The target was a TnsD family Tn7-like transposition protein from Vibrio harveyi.

Target sequence, possibly a single domain: MSQWRHHLRMVRRKRQERDLLQCYIQQHPNAFRTEIKTKCSAYMWLYKHDREWLYNQLPPAQLRHKKTPINWQARDLVVLTQLRSLKDEYTSISAIDRAVGGHSWLTKMKERFPLSHRYAKRLLVNR

Starting antibody Fv, numbered sequentially along each chain: VH: QVQLVQSGAEVKKPGSSVKVSCKASGGSVRYSVFSWVRQAPGQGLEWMGGILVVLGITNYAQKFQGRVTITADESSAYMELSSLRSEDTAVYYCATFDLLDDGDEFYYWGQGTLVTVSS VL: DIQMTQSPSTLSASVGDRVTITCRASQNIEHLLAWYQQKPGKAPNLLIYKADNLQTGVPSRFSGSGSGTEFTLTISSLQPDDLATYYCQQNYDGYTFGQGTKVEVK

Folding the sequences together gives this model.
């Protein structure tokens, strides 16, 4: 396809997608950005090809809702259960942390894992 | 409802250049394609090239590539043809369509501009 | 560039005759073909768009058909007002014209 045909098609497509977005917003004046992104078919094309215009049309971003807080006590208990199933010998807390798939949980985040950290220290002493 | 009014007739010598203008009124030309079509005496229509105004992108017929330059501003399109020869004697039309319409058909035409190339 | 070959170059027909003009594209242009009528001393007028759609205000005796590379303009019953030259034009890529068909009424 020639560059000329491509340019004409893109300009026509841009107008079509802009009209679809504006129509959706007019019909759904209370929609959040997340609804528009998921339910308006024009959103992704405009995001790729006409982003500045798209953002000028969107309603204000809603306040970010925090994800469900991490239940650290429950996570500590899961890690503790994993530690109790370990059968190998370990020479450091870092080695134990890696054995349960931790990312410095039992070292740098030990205050979040008080039960697991205490148990891990016992593994070093007893082996 | 778009009206196209072209510049007046021209007499030119071989080897020179000519620039024809086409002024649009009655609507926005931002999403328009303007084309230039010529017709030598007793001959058929010959598409020379066009411009997509909003992007400033041109498309030239192979025969005229290198000799034709098409430009546009807010309300007008221009066609310049260089290195003129006697066989370039023709009526030059501008024609337009709007990309917001469905289709690439030239519904609006200018009145034509006679360009005569003679020694 | 897409070449458009039109036939015949000239035809002469009587009032009431069925007239057929053909146009061949050098490549597949889908249905993206227009027909124009031009009367002496005037700019062309659009008759048919997208091969078979009649432009508003054009008499119903005009019709178009075809797709791909072969296209036809038909005047079902020629009238004196149809004295003109007819051009096909592809608008698939660029906007090249056929060479024209001059229709003369006997």
């Amino acid at each position: 396809m020639s560059q000329w045909r491509h340019h004409l098609r893109m300009v026509r497509r841009k107008r079509q997608e802009r009209d679809l977005l504006q129509c959706y917003i007019q019909q759904h004046p209370n929609a959040f950005r997340t609804e528009i992104k998921t339910k308006c078919s024009a959103y992704m094309w405009l995001y790729k090809h006409d982003r500045e215009w798209l953002y000028n049309q969107l309603p204000p971003a809603q306040l970010r809702h925090k994800k469900t807080p991490i239940n650290w006590q429950a996570r500590d208990l899961v890690v503790l259960t994993q530690l109790r199933s370990l059968k190998d010998e370990y020479t450091s807390i870092s080695a134990i942390d890696r054995a349960v798939g931790g990312h410095s949980w039992l070292t740098k985040m030990k205050e979040r894992f008080p039960l697991s950290h205490r148990y891990a220290k016992r593994l070093l002493v007893n082996r | 409802q778009v009206q196209l009014v072209q510049s007046g007739a021209e007499v030119k010598k071989p080897g020179s250049s000519v620039k024809v203008s086409c002024k649009a009124s009655g609507g926005s030309v931002r999403y328009s394609v303007f084309s230039w079509v010529r017709q030598a005496p007793g001959q058929g229509l010959e598409w020379m090239g066009g411009i997509l105004v909003v992007l400033g992108i041109t498309n030239y017929a192979q025969k005229f590539q290198g000799r034709v330059t098409i430009t546009a501003d807010e309300s007008s399109a221009y066609m310049e043809l260089s290195s003129l020869r006697s066989e370039d004697t023709a009526v030059y039309y501008c024609a337009t369509f709007d990309l917001l319409d469905d289709g690439d058909e030239f519904y609006y035409w200018g009145q034509g501009t006679l360009v005569t190339v003679s020694s | 560039d897409i070449q458009m070959t039109q036939s015949p170059s000239t035809l002469s027909a009587s009032v009431g005759d069925r007239v057929t003009i053909t146009c061949r594209a050098s490549q597949n242009i889908e249905h993206l073909l227009a027909w124009y009528q031009q009367k002496p001393g005037k700019a062309p007028n659009l008759l048919i768009y997208k091969a078979d759609n009649l432009q508003t205000g054009v008499p119903s005796r005009f019709s178009g058909s075809g797709s791909g590379t072969e296209f036809t303009l038909t005047i079902s019953s020629l009238q004196p007002d149809d004295l003109a030259t007819y051009y096909c034009q592809q608008n698939y890529d660029g906007y090249t014209f056929g060479q024209g068909t001059k229709v003369e009424v006997k």

Every structure and binding effect here was computed, not measured.

## Candidate 1: H:G103Y

Relative to the incumbent, our starting design, H:G103Y left the predicted association with the target about the same. H: and L: mark the antibody's heavy and light chains; unprefixed residues are the target's. In CDR-H3, H:Gly103 had made a backbone hydrogen bond to Arg12. Tyrosine only grazed that arginine, so its ring brought no evident benefit.

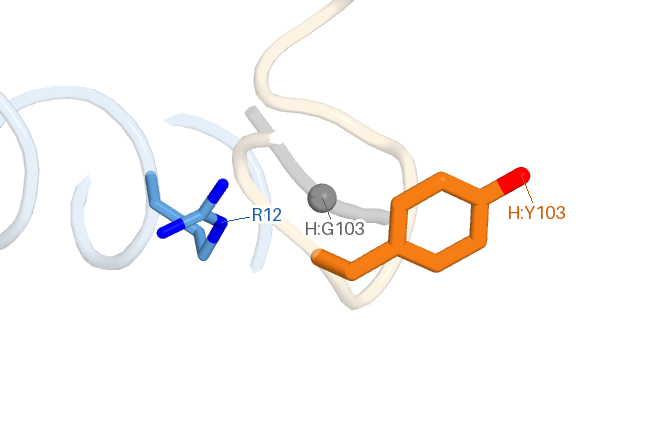
H:G103Y beside Arg12, with the old side chain gray, the new one orange and target residues blue. In every panel, a dashed line is a polar contact in that particular model; the text counts only contacts that most of the models share.

## Candidate 2: H:G50W

The H:G50W variant's predicted affinity was far lower than the incumbent's. H:Gly50, in CDR-H2, had just brushed Trp4, and with tryptophan the complex could not be modeled with confidence. Presumably there was no room for so large a ring.

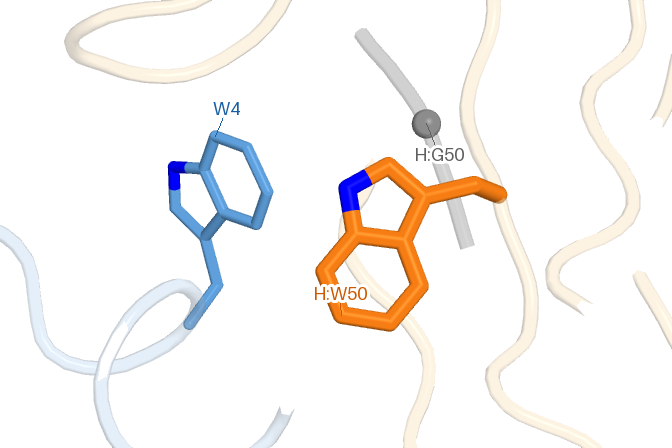
H:G50W with the target's Trp4.

## Candidate 3: L:Y92W

The modeled grip of the L:Y92W variant neither tightened nor loosened. In CDR-L3, tryptophan preserved the tyrosine's packing and backbone hydrogen bond with Arg5, but dropped a second hydrogen bond. That bond appeared dispensable, and either ring could lie against the arginine.

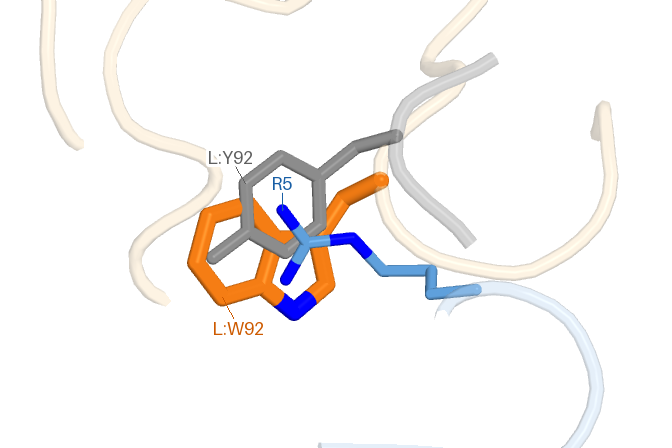
L:Y92W with the target's Arg5.

## Candidate 4: H:D98H

When H:D98H was modeled, the complex was essentially unaffected. Neither aspartate nor histidine at this CDR-H3 position touched the target consistently. Hydrogen bonds from H:Gly103 to Arg12 and from L:Tyr92 to Arg5 disappeared at no apparent cost.

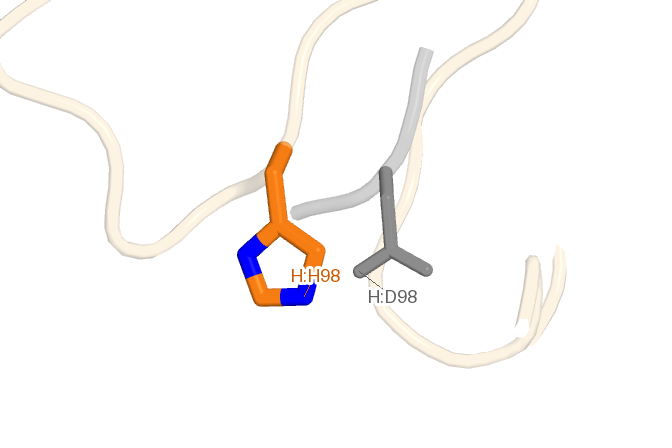
H:D98H, with no target residue near enough to draw.

## Candidate 5: H:V33T

Relative to the incumbent, H:V33T weakened the predicted association. Like valine, threonine at this CDR-H1 position packed against Trp4, but H:Ile57 lost its contact with that ring, and L:Tyr92 lost a hydrogen bond to Arg5. Trading a methyl for a hydroxyl probably suited this greasy patch poorly.

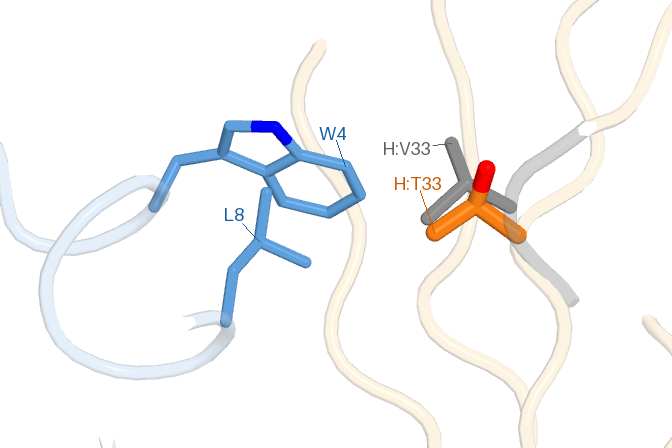
H:V33T with the target's Trp4 and Leu8.

## Candidate 6: H:Y31W

The H:Y31W variant's computed affinity was higher than the incumbent's. Tyrosine in CDR-H1 had rested on Val11 alone, whereas tryptophan also reached Lys14, Arg15 and Arg18. A broad indole can cover the long stems of basic side chains, which plausibly helped along this helix. This candidate became the incumbent.

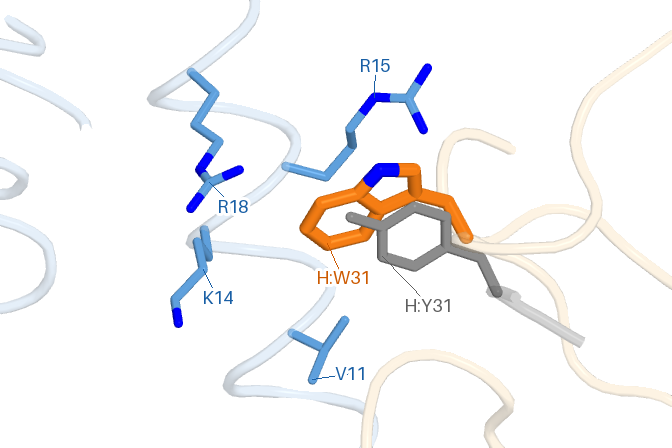
H:Y31W with the target's Val11, Lys14, Arg15 and Arg18.

## Candidate 7: H:G50S

With H:G50S, the predicted grip stayed about the same. Serine settled against Trp4, which glycine had hardly reached, while H:Trp31 lost contact with Lys14. The site apparently had space for a small side chain, though not for tryptophan. We kept glycine.

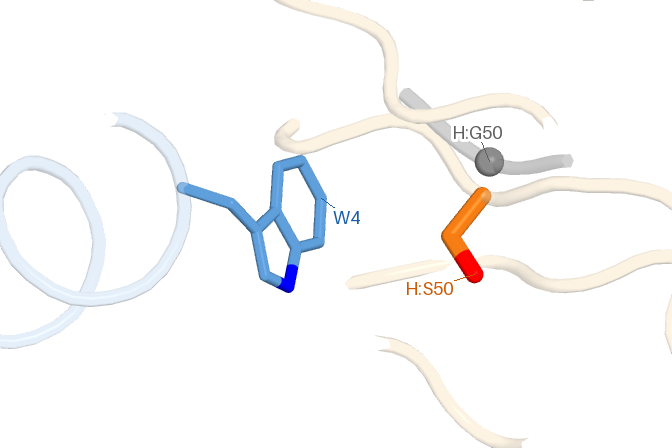
H:G50S with the target's Trp4.

## Candidate 8: H:V33I

When H:V33I was modeled, the complex was destabilized. Isoleucine retained valine's contact with Trp4 and added Leu8, while H:Gly103 lost its bond to Arg12. Together with the threonine result, this suggested a site that wanted both valine's size and its nonpolar character.

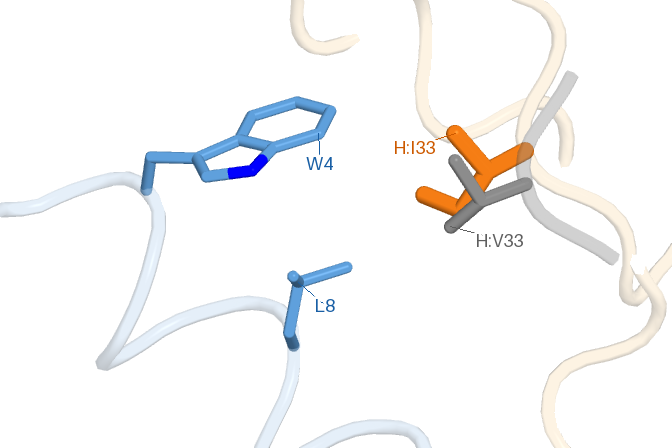
H:V33I with the target's Trp4 and Leu8.

## Candidate 9: H:W31K

Relative to the incumbent, H:W31K did not appreciably alter the predicted association. Lysine gave up tryptophan's broad packing and merely skimmed Arg15, and H:Leu99 stopped packing on Val11 and Arg12. The contacts did not explain this tolerance, which cautions against crediting tryptophan's earlier gain to coverage alone. Tryptophan stayed.

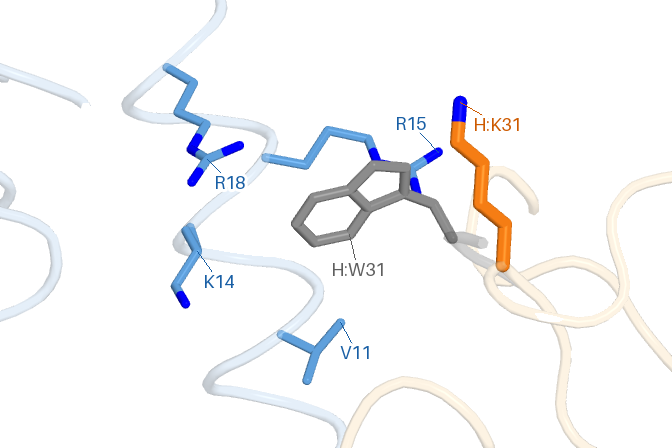
H:W31K with the target's Val11, Lys14, Arg15 and Arg18.

## Candidate 10: H:D104G

The H:D104G variant's expected affinity roughly matched the incumbent's. Glycine removed the CDR-H3 aspartate's salt bridge to Arg12 and made no lasting contact of its own; the neighboring H:Gly103 bond went too. The charge pair seemed to contribute little, perhaps because water competed for both partners.

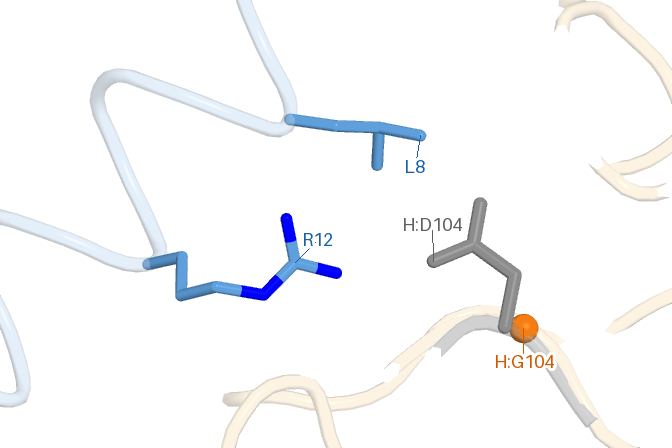
H:D104G with the target's Leu8 and Arg12.

## Candidate 11: L:Y95H

The modeled grip of the L:Y95H variant loosened. In CDR-L3, L:Tyr95 had both packed against Trp4 and hydrogen-bonded to it. The shorter histidine scarcely reached it. Losing those interactions likely explained the decline, although we could not separate the ring's contribution from the hydrogen bond's.

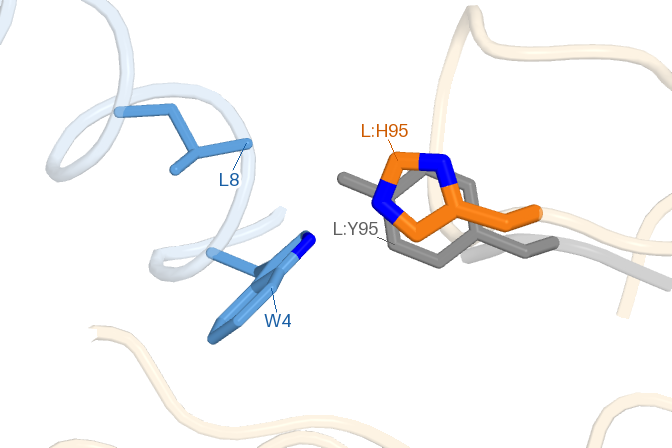
L:Y95H with the target's Trp4 and Leu8.

## Candidate 12: H:G103L

When H:G103L was modeled, the complex was about as stable as the incumbent's. Leucine forfeited glycine's backbone bond and made only glancing contact with Arg12, while L:Asp93 shifted its packing from Arg5 to Ser2. Like tyrosine, it seemed to find little to hold.

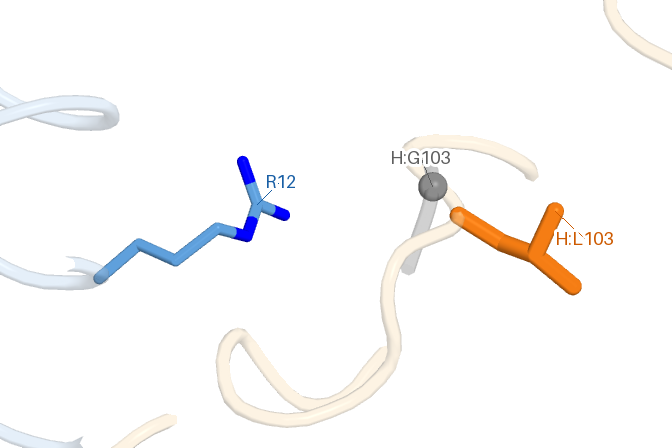
H:G103L with the target's Arg12.

## Candidate 13: H:V54N

Relative to the incumbent, H:V54N strengthened the predicted association. Asparagine in CDR-H2 kept valine's packing on Val11 and added a hydrogen bond to Lys14, although L:Asp93 no longer packed on Arg5. An amide plausibly suited this boundary between nonpolar and charged surface. This candidate, carrying H:Trp31 and H:Asn54, became the incumbent.

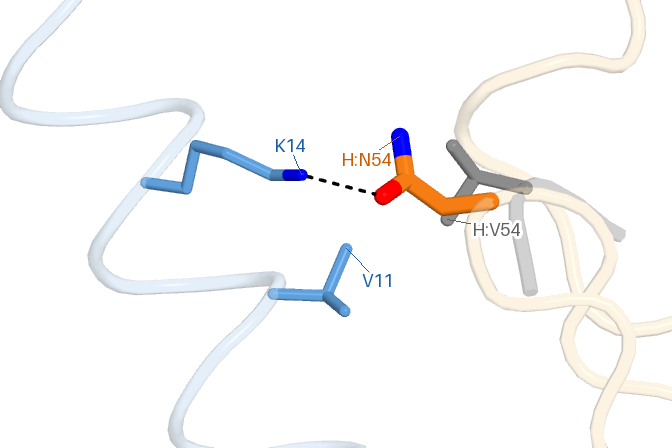
H:V54N with the target's Val11 and Lys14.

## Candidate 14: H:L52M

The H:L52M variant's predicted affinity fell far below the incumbent's. In CDR-H2, H:Leu52 had nestled against Trp4, His7, Leu8 and Val11. Methionine missed Val11, and H:Asn54 lost both its packing there and its bond to Lys14. Leucine's branched shape probably seated the loop in a way the flexible, unbranched methionine could not.

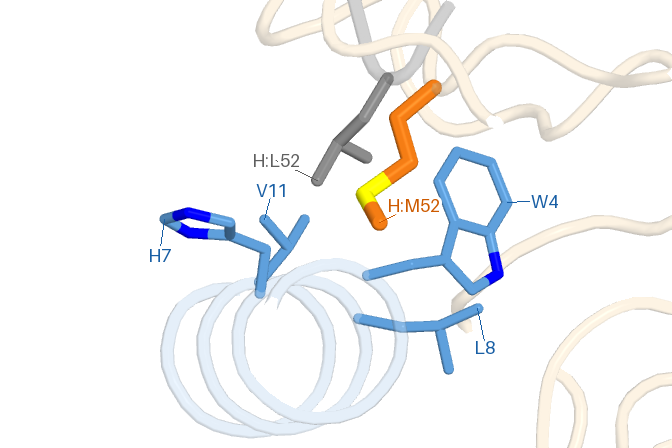
H:L52M with the target's Trp4, His7, Leu8 and Val11.

## Candidate 15: H:D104F

With H:D104F, the computed grip hardly changed. Phenylalanine exchanged the salt bridge for packing on Arg5, Leu8, Arg9 and Arg12. L:Leu32 and L:Asn91 gained contacts with Arg5, while L:Tyr92 lost its packing and backbone bond there. Since glycine had also been tolerated, this position appeared permissive. We kept aspartate.

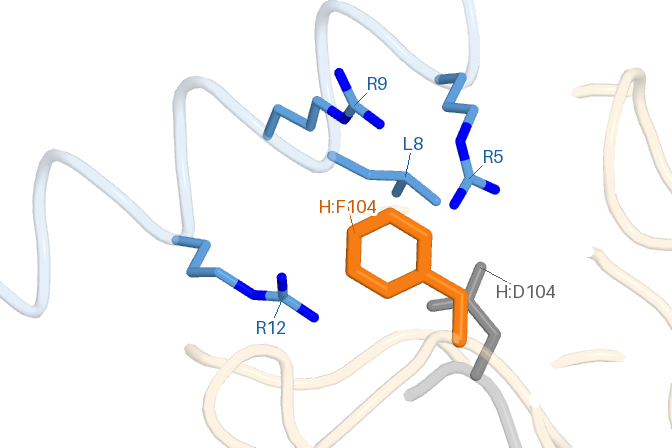
H:D104F with the target's Arg5, Leu8, Arg9 and Arg12.

## Candidate 16: H:G103R

When H:G103R was modeled, the complex was largely unaffected. Arginine made no sustained target contact, and the backbone bonds to Arg12 from this position and H:Asp101 vanished, as did hydrogen bonds from L:Tyr92 to Arg5 and L:Asp93 to Ser2. These bonds apparently mattered little overall, and glycine remained.

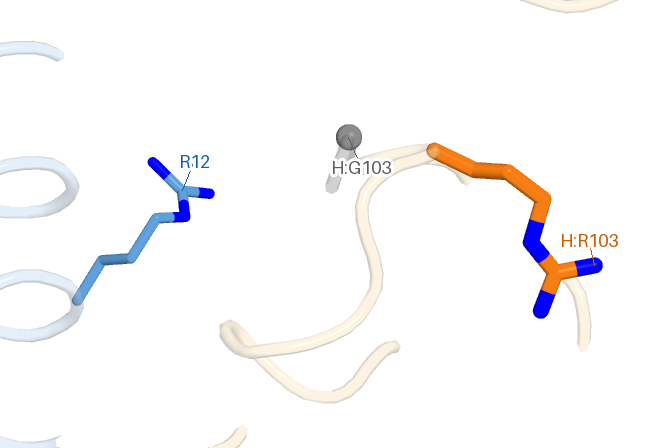
H:G103R with the target's Arg12.

## What the target wanted

The best design carried H:Y31W and H:V54N. Its predicted binding was far better than the starting design's, with moderate confidence in the modeled interface.

Final sequence: VH: QVQLVQSGAEVKKPGSSVKVSCKASGGSVRWSVFSWVRQAPGQGLEWMGGILVNLGITNYAQKFQGRVTITADESSAYMELSSLRSEDTAVYYCATFDLLDDGDEFYYWGQGTLVTVSS VL: DIQMTQSPSTLSASVGDRVTITCRASQNIEHLLAWYQQKPGKAPNLLIYKADNLQTGVPSRFSGSGSGTEFTLTISSLQPDDLATYYCQQNYDGYTFGQGTKVEVK

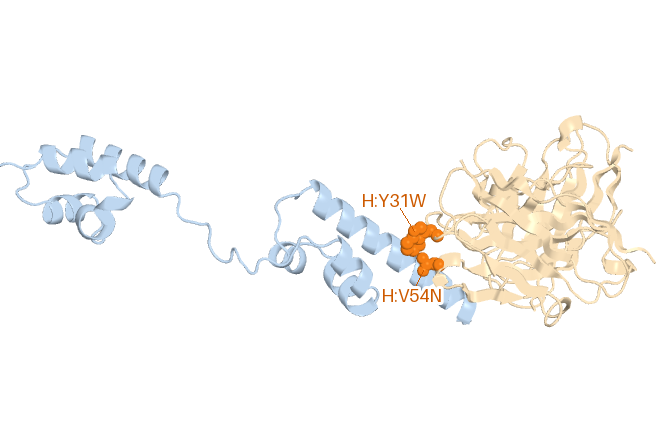
The final complex, with the target pale blue, the binder pale orange and the replaced side chains as orange spheres.

The predictions favored a closely fitted cover over the helical face formed by Trp4, His7, Leu8 and Val11. That meant branched leucine at H:52, valine at H:33, tyrosine at L:95 to pack and hydrogen-bond with Trp4, and glycine or serine at H:50. H:Leu55, H:Ile57 and H:Asn59 also lined this face, but were never varied.

Farther along the helix, the predictions favored an amide at H:54 to reach Lys14, and tryptophan over tyrosine at H:31, although lysine did about as well as tryptophan. H:Leu99 and H:Leu100 packed on Arg12 and Arg15, respectively, and went untested. The replacements tried at H:98, H:103, H:104 and L:92 made little difference.

What the models discouraged was disturbing the fit around Trp4: great bulk at H:50, methionine at H:52, a polar or larger side chain at H:33, or a shorter ring at L:95. Even replacements that looked conservative carried a predicted cost there.